# Editing a minibinder against the CUB domain of mouse LRP12

Target, the CUB domain of mouse low-density lipoprotein receptor-related protein 12: CGQWLKYFYGTFNSPNYPDFYPPGSNCTWLIDTGDHRKVILRFTDFKLDGTGYGDYVKIYDGLEENPRKLLRVLTAFDSHAPLTVVSSSGQIRVHFCADKVNAARGFNATYQVD

Starting design, a 73-residue helical minibinder: GSDEEEYEALYAALTPRERRIFRKAMRRVQRLFKEAFASVPDATPEEVERQFRRQAAEYIRVFARRREAERAQ

Backbone model:
Amino acid sequence: CGQWLKYFYGTFNSPNYPDFYPPGSNCTWLIDTGDHRKVILRFTDFKLDGTGYGDYVKIYDGLEENPRKLLRVLTAFDSHAPLTVVSSSGQIRVHFCADKVNAARGFNATYQVD
Amino acid sequence: GSDEEEYEALYAALTPRERRIFRKAMRRVQRLFKEAFASVPDATPEEVERQFRRQAAEYIRVFARRREAERAQ
Repeated sequence: CGQWLKYFYGTFNSPNYPDFYPPGSNCTWLIDTGDHRKVILRFTDFKLDGTGYGDYVKIYDGLEENPRKLLRVLTAFDSHAPLTVVSSSGQIRVHFCADKVNAARGFNATYQVD
Repeated sequence: GSDEEEYEALYAALTPRERRIFRKAMRRVQRLFKEAFASVPDATPEEVERQFRRQAAEYIRVFARRREAERAQ
């Protein structure tokens, strides 16, 4: 699952949000605004399963899945805070992966150019 | 540098229980970084650790702010 997001602002969420995301989810959102300005990505709600299995969100600066461009790796540890991530350009890649065991309500996110 | 000083101050302000929670979370994040860089054959262990440390600095700032807010309630 996932989508291409090309407008200068937008919103997206984990599958089924606010209900529990499906176990085994593997979703990618590509934010490509066509603008040079930084993108401010804000998670307005964030809850991942924390039983020690492989649920995470990786946020990259740019559209490539490049570990050298990782801005944040979010886990269940981040489930209680409003979260903001700022890119260096008009592009962000967001990858949500959930293992097959347990789930939680997931997340809701908004973004806008700075 | 000043980031290291800020990290040490924030970590010192945590209770022993909060430190255990934080360390457990950071071990998970560190594993995810190591796994991500497994696909980058020219990445050195020093580079991977540097990238992880940048995340840890951000995490402790967020974690400490949340802890202060909870204690104030």

The site spans strand residues Tyr56, Lys58, Tyr60, Arg72 and Val73 of the target, along with loop residues including Tyr53, Pro67, Arg68, Leu70, Thr75, Phe77, Asp78 and His80. The binder faces it with helices 2 and 3 and the loop between them.

Every structure and binding change here is computed, with nothing measured. Each step edits the running best and is compared with it.

## 1. What do p.Ile21Glu, p.Asp42Gly and p.Glu58Asp do?

Result: Predicted binding is weaker.

The binder's loop residue Asp42 forms a salt bridge with target Arg68, which glycine cannot do. Shortening Glu58 may pull it away from target Arg72, while Ile21 has no steady contact to lose. The variant has no reliable pose, so these explanations are tentative.

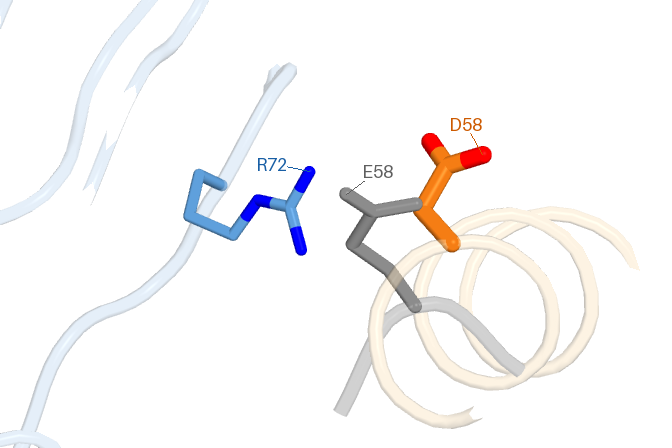
Close-up of p.Glu58Asp with target Arg72, showing the old side chain in gray, the new one in orange and the target in blue. These views use one predicted model apiece and draw its polar contacts as dashes; the description keeps to bonds found in a majority of the models.

## 2. How do p.Val40Phe, p.Glu58Asp and p.Arg66Lys fare?

Result: The trio is predicted to impair binding severely.

In the running best, Val40 rests on target Pro67, Glu58 on Arg72, and Arg66 touches His80 while hydrogen-bonding to the Phe77 backbone. Phenylalanine may crowd the loop, and lysine offers fewer hydrogen-bonding options than arginine. The variant's placement is too uncertain to tell.

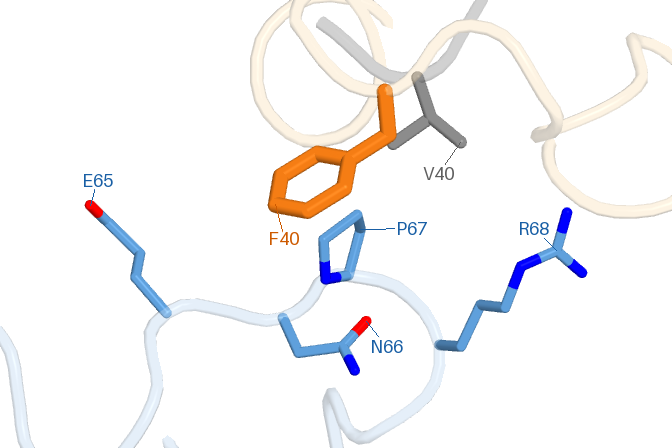
Close-up of p.Val40Phe with target Asn66, Pro67 and Arg68.

## 3. What follows from p.Val29Gln and p.Phe63Ile?

Result: Predicted binding is much weaker.

Binder Val29 grazes target Val73 and Thr75, and binder Phe63 lies against target Phe77. Adding a polar amide and removing an aromatic ring could both disturb this largely nonpolar patch, though no dependable complex emerges to show it.

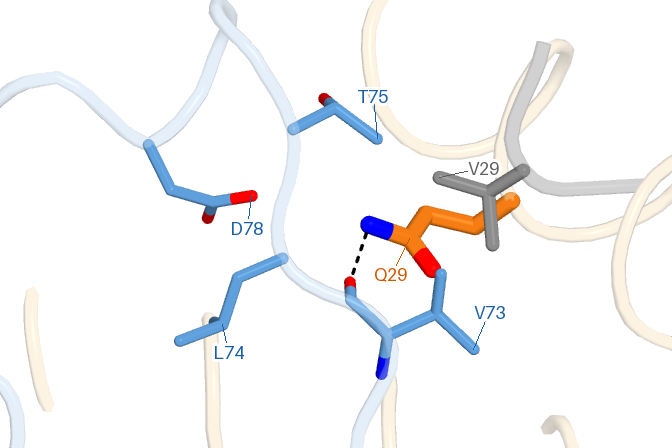
Close-up of p.Val29Gln with target Val73, Leu74, Thr75 and Asp78.

## 4. What happens with p.Arg28Asn and p.Phe33Tyr?

Result: The pair is predicted to improve binding greatly and becomes the running best.

On helix 2, Asn28 keeps arginine's contact with target Tyr53, and Tyr33 reaches target Leu70 as well as Val73. Binder Lys24 and Arg31 gain hydrogen bonds to Tyr53, perhaps because the smaller asparagine makes room. Helix 3 gives up a hydrogen bond to target Leu71 and a contact with Arg72. Neither edit can be credited alone.

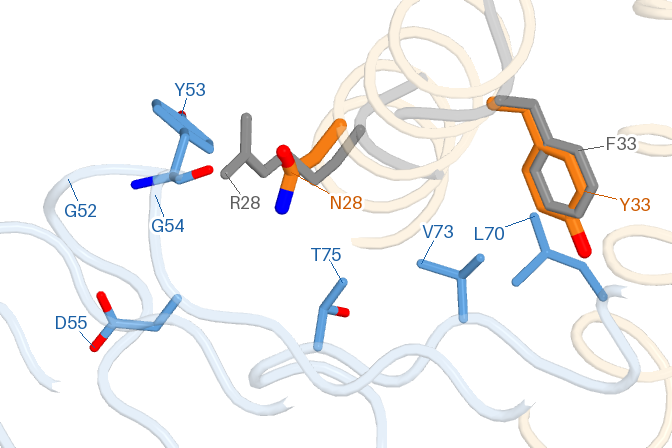
Close-up of p.Arg28Asn and p.Phe33Tyr with target Tyr53, Leu70 and Val73.

## 5. Where do p.Val29Leu, p.Ala36Glu and p.Tyr59Val lead?

Result: Predicted binding is stronger, and all three edits carry forward.

Binder Ala36 touches only target Pro67. Glu36 keeps that contact, pairs with the positive Lys58, hydrogen-bonds to Tyr60 and leans on Leu70. Binder Leu29 reaches target Val73, where valine merely brushes Thr75. On helix 3, Val59 retains target Phe77 but surrenders tyrosine's hydrogen bonds to Val73 and Asp78. The additions on helix 2 plausibly outweigh that loss.

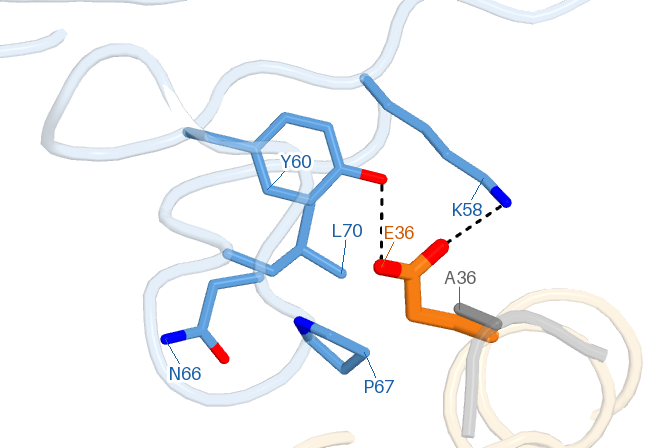
Close-up of p.Ala36Glu with target Lys58, Tyr60, Pro67 and Leu70.

## 6. What is the effect of p.Ala25Phe, p.Phe37Leu and p.Gln55Trp?

Result: This set is predicted to be highly damaging.

Binder Ala25 sits against target Phe77, and Gln55 lies along Arg72 while hydrogen-bonding to the Val73 backbone. Large rings may not fit either space. Leucine also removes the Phe37 ring that covers target Pro67 and Arg68. Without a trustworthy pose, the cause stays open.

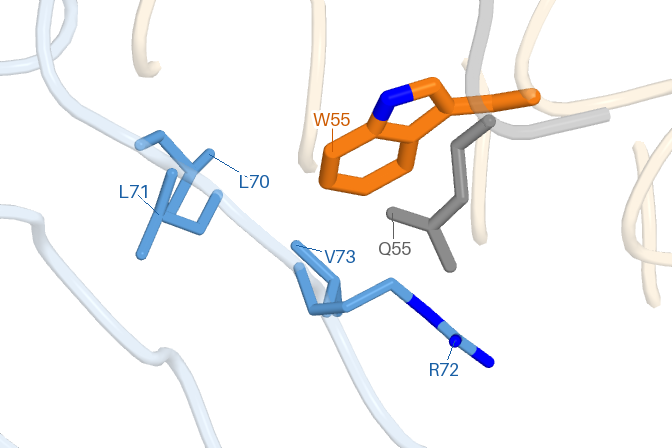
Close-up of p.Gln55Trp with target Leu70, Leu71, Arg72 and Val73.

## 7. How does the design respond to p.Asn28Leu and p.Asp42Gln?

Result: Together they are predicted to impair binding.

Leu28 keeps target Tyr53 and adds Thr75, but binder Arg31 loses its hydrogen bond to the Tyr53 backbone. Neutral Gln42 only grazes target Arg68, where aspartate makes a salt bridge. The extra nonpolar contact apparently does not repay the lost polar ones.

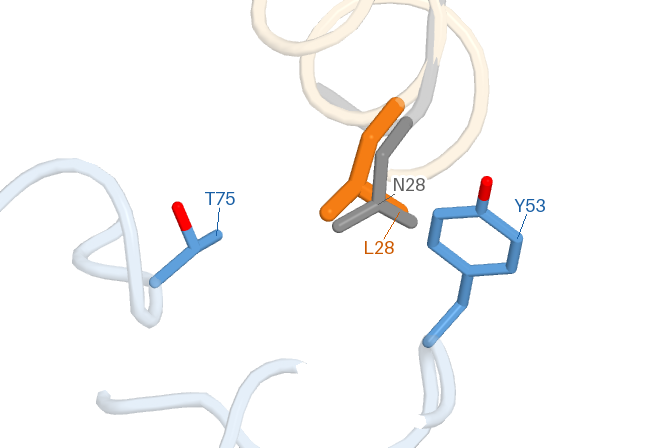
Close-up of p.Asn28Leu with target Tyr53 and Thr75.

## 8. What comes of p.Asn28Asp, p.Tyr33Gln and p.Val59Lys?

Result: The variant's predicted binding is weaker.

Lys59 keeps target Phe77 and adds a salt bridge to Asp78 and a hydrogen bond to the Val73 backbone. However, Asp28 lets go of target Tyr53, and Gln33 loses Leu70 and scarcely reaches Val73. These losses on helix 2 may mask a useful lysine.

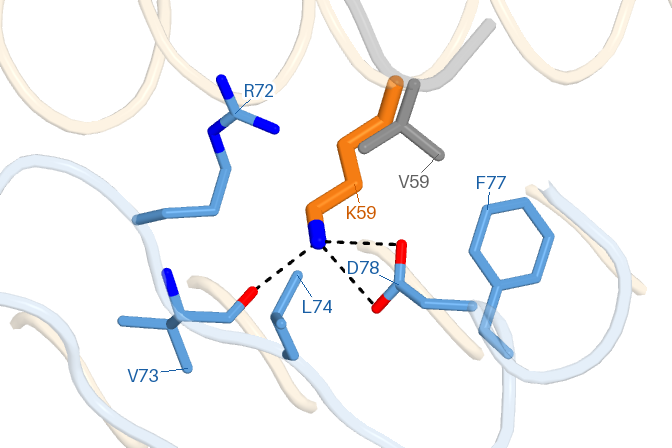
Close-up of p.Val59Lys with target Val73, Phe77 and Asp78.

## 9. What do p.Phe22Tyr, p.Lys24Arg and p.Gln55Met change?

Result: Predicted binding becomes far weaker.

Tyr22 loses phenylalanine's contact with target Phe77. Met55 stays on target Arg72 but, lacking an amide, drops the Val73 hydrogen bond. Binder Leu32 and Arg66 also stop packing against target Val73 and His80, respectively. Arg24 makes fuller contact with target Tyr53 than lysine does, seemingly too little to compensate.

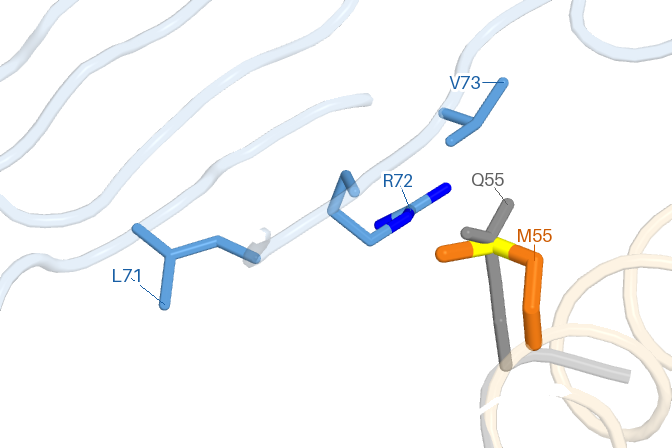
Close-up of p.Gln55Met with target Leu71, Arg72 and Val73.

## 10. How do p.Phe22Ile, p.Lys24Tyr and p.Asn28Met play out?

Result: The combination is predicted to impair binding sharply.

Tyr24 settles against target Tyr53, and Met28 adds Thr75 to the Tyr53 contact it inherits. Ile22, though, no longer holds target Phe77, and binder Gln55 shifts its hydrogen bonding from target Val73 to Leu71 and Arg72. As in step 9, extra packing around Tyr53 does not appear to offset losses elsewhere.

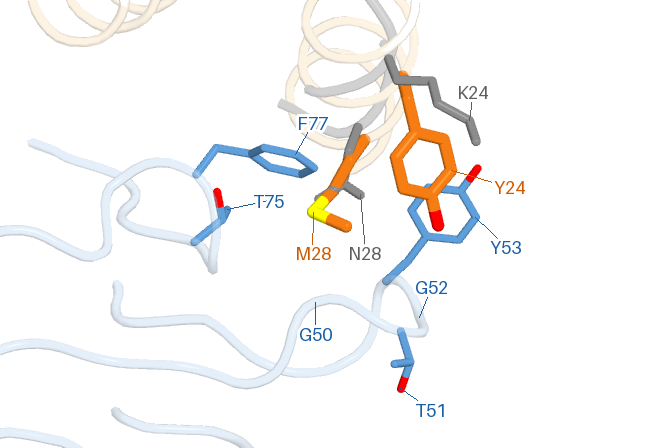
Close-up of p.Asn28Met and p.Lys24Tyr with target Tyr53, Thr75 and Phe77.

## 11. What happens with p.Gln30Arg, p.Gln55Asn and p.Phe63Tyr?

Result: These edits are predicted to be advantageous and join the running best.

The shorter Asn55 preserves the target Arg72 contact and the Val73 backbone hydrogen bond, though both it and binder Leu32 stop packing on Val73. Tyr63 stays against target Phe77, and binder Val62 gains His80. Position 30 has no steady contact before or after. These modest changes do not clearly explain the gain.

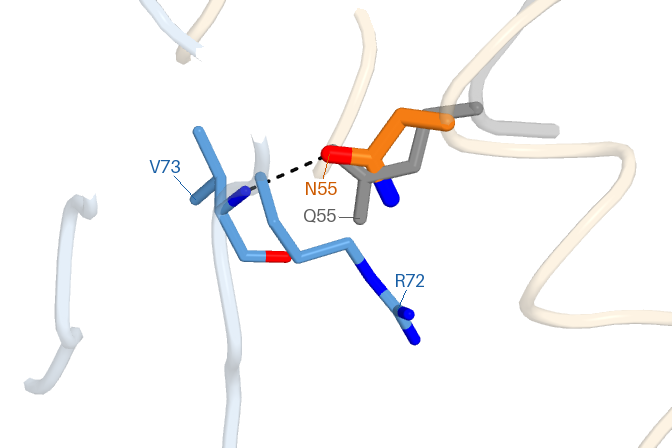
Close-up of p.Gln55Asn with target Arg72 and Val73.

## 12. Where do p.Asn28Ile, p.Ser39Leu and p.Val59Glu take the design?

Result: They are predicted to be damaging.

Glu59 trades valine's contact with target Phe77 for a place beside Asp78, where like charges probably repel. Binder Tyr63 loses Phe77 too. Ile28 touches target Tyr53 and Phe77, but binder Arg31's hydrogen bond disappears, as it does with Leu28. In the loop, Leu39 loses serine's faint contact with target Pro67.

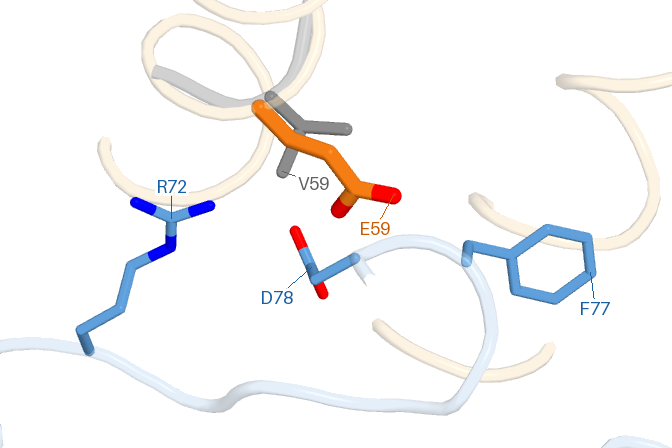
Close-up of p.Val59Glu with target Arg72, Phe77 and Asp78.

## 13. What is the effect of p.Asp3Asn and p.Pro41Gly?

Result: The pair is predicted to be tolerated, with essentially no change in binding, and is not carried forward.

Position 3 is on helix 1 and position 41 is in the loop. Neither engages the target steadily before or after, which fits the neutral outcome.

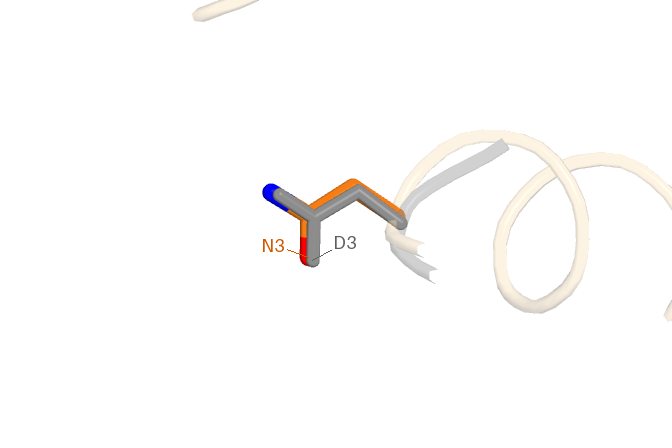
Close-up of p.Asp3Asn, with no target residue near enough to be drawn.

## 14. How do p.Phe22Leu and p.Glu47Val fare?

Result: Predicted binding weakens.

Leu22 still touches target Phe77, and binder Leu32 regains Val73. On helix 3, Val47 leaves the interface, ending glutamate's salt bridge with target Arg68. That is the clearest loss, although replacing the ring at position 22 may also matter.

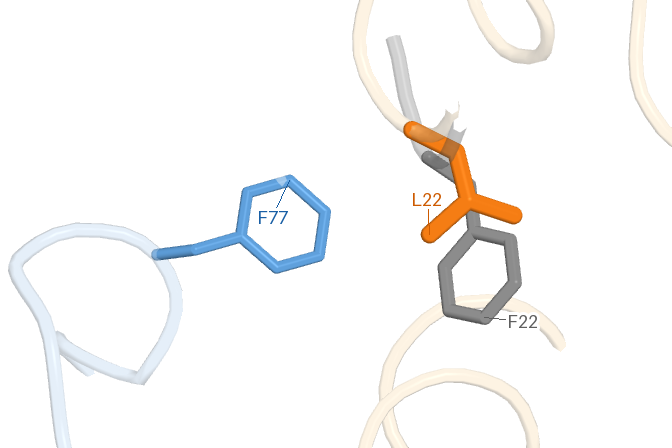
Close-up of p.Phe22Leu with target Phe77.

## 15. What follows from p.Leu29Met, p.Arg31Gln and p.Glu36Arg?

Result: The three are predicted to impair binding heavily.

Arginine puts a positive charge where binder Glu36 pairs with target Lys58, so repulsion is a reasonable suspect. The other edits alter Leu29, which rests on target Val73, and Arg31, which bonds to the Tyr53 backbone. The variant cannot be placed with confidence, so its contacts are unknown.

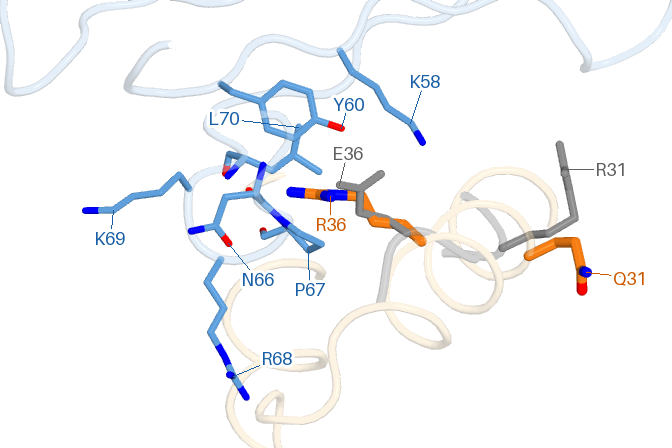
Close-up of p.Glu36Arg and p.Arg31Gln, laid onto the earlier design's pose, with target Lys58, Tyr60 and Pro67.

## 16. What do p.Ile21Glu, p.Leu32Phe and p.Glu36Asn do?

Result: Here predicted binding is much weaker.

Short, neutral asparagine cannot reproduce Glu36's salt bridge with target Lys58. Phenylalanine may crowd target Tyr56, where Leu32 fits, and Glu21 puts a charge where isoleucine skims target Phe77. With the pose unresolved, any of these could contribute.

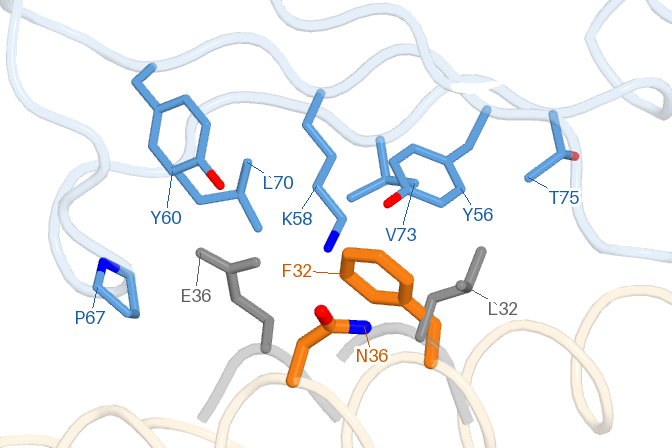
Close-up of p.Glu36Asn and p.Leu32Phe, laid onto the earlier design's pose, with target Tyr56, Lys58 and Tyr60.

## 17. What comes of p.Phe37Ser and p.Asn55Phe?

Result: This pair is predicted to be very damaging.

Serine is probably too small to cover target Pro67 and Arg68 as Phe37 does. Phenylalanine's side chain cannot replace Asn55's hydrogen bond to the target Val73 backbone. No convincing pose emerges, and because step 6 also changes both positions, their effects remain entangled.

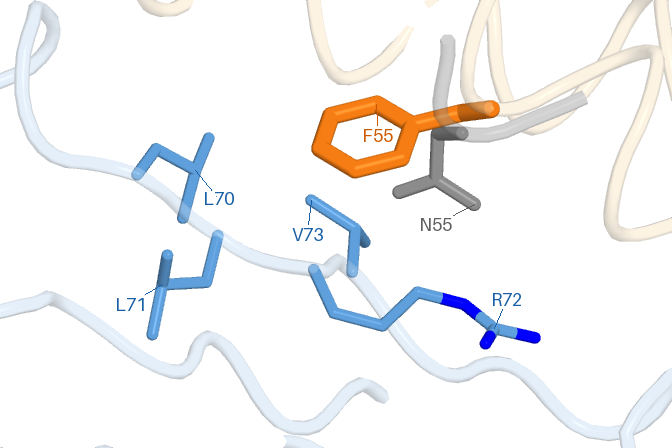
Close-up of p.Asn55Phe, laid onto the earlier design's pose, with target Leu71, Arg72 and Val73.

## The overall best

The design from step 11 combines the edits of steps 4, 5 and 11. Its modelled interface is confident, and its predicted binding is far stronger than the starting design's.

Final sequence: GSDEEEYEALYAALTPRERRIFRKAMRNLRRLYKEEFASVPDATPEEVERQFRRNAAEVIRVYARRREAERAQ

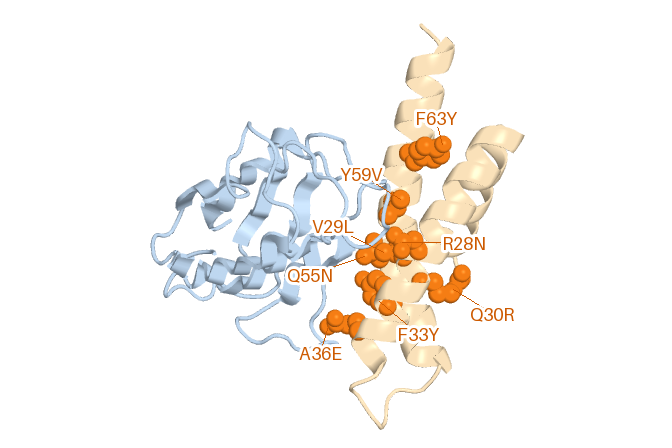
The whole final complex, with the target in pale blue, the binder in pale orange and side chains that differ from the start as orange spheres.

## What this target wants from a binder

Because the edits come in groups, preferences at single positions are inferences. The predictions favor acidic residues facing the target's positive charges: binder Glu36 at Lys58, and Asp42 and Glu47 at Arg68.

They also favor nonpolar cover. Binder Phe22, a small Ala25, Val59 and an aromatic residue at 63 surround target Phe77. Binder Leu29 and Tyr33 cover the target's Val73 and Leu70 patch, Leu32 meets Tyr56, and Phe37 and Val40 rest on Pro67.

Compact, neutral amides are favored at two binder positions. Asn28 sits against target Tyr53, flanked by hydrogen bonds from Lys24 and Arg31, and Asn55 bonds to the target Val73 backbone.

The predictions argue against removing or reversing the three acidic charges, putting an acid at binder position 59 beside target Asp78, placing large nonpolar side chains at 28 or 55, and replacing the phenylalanines at 22 and 37.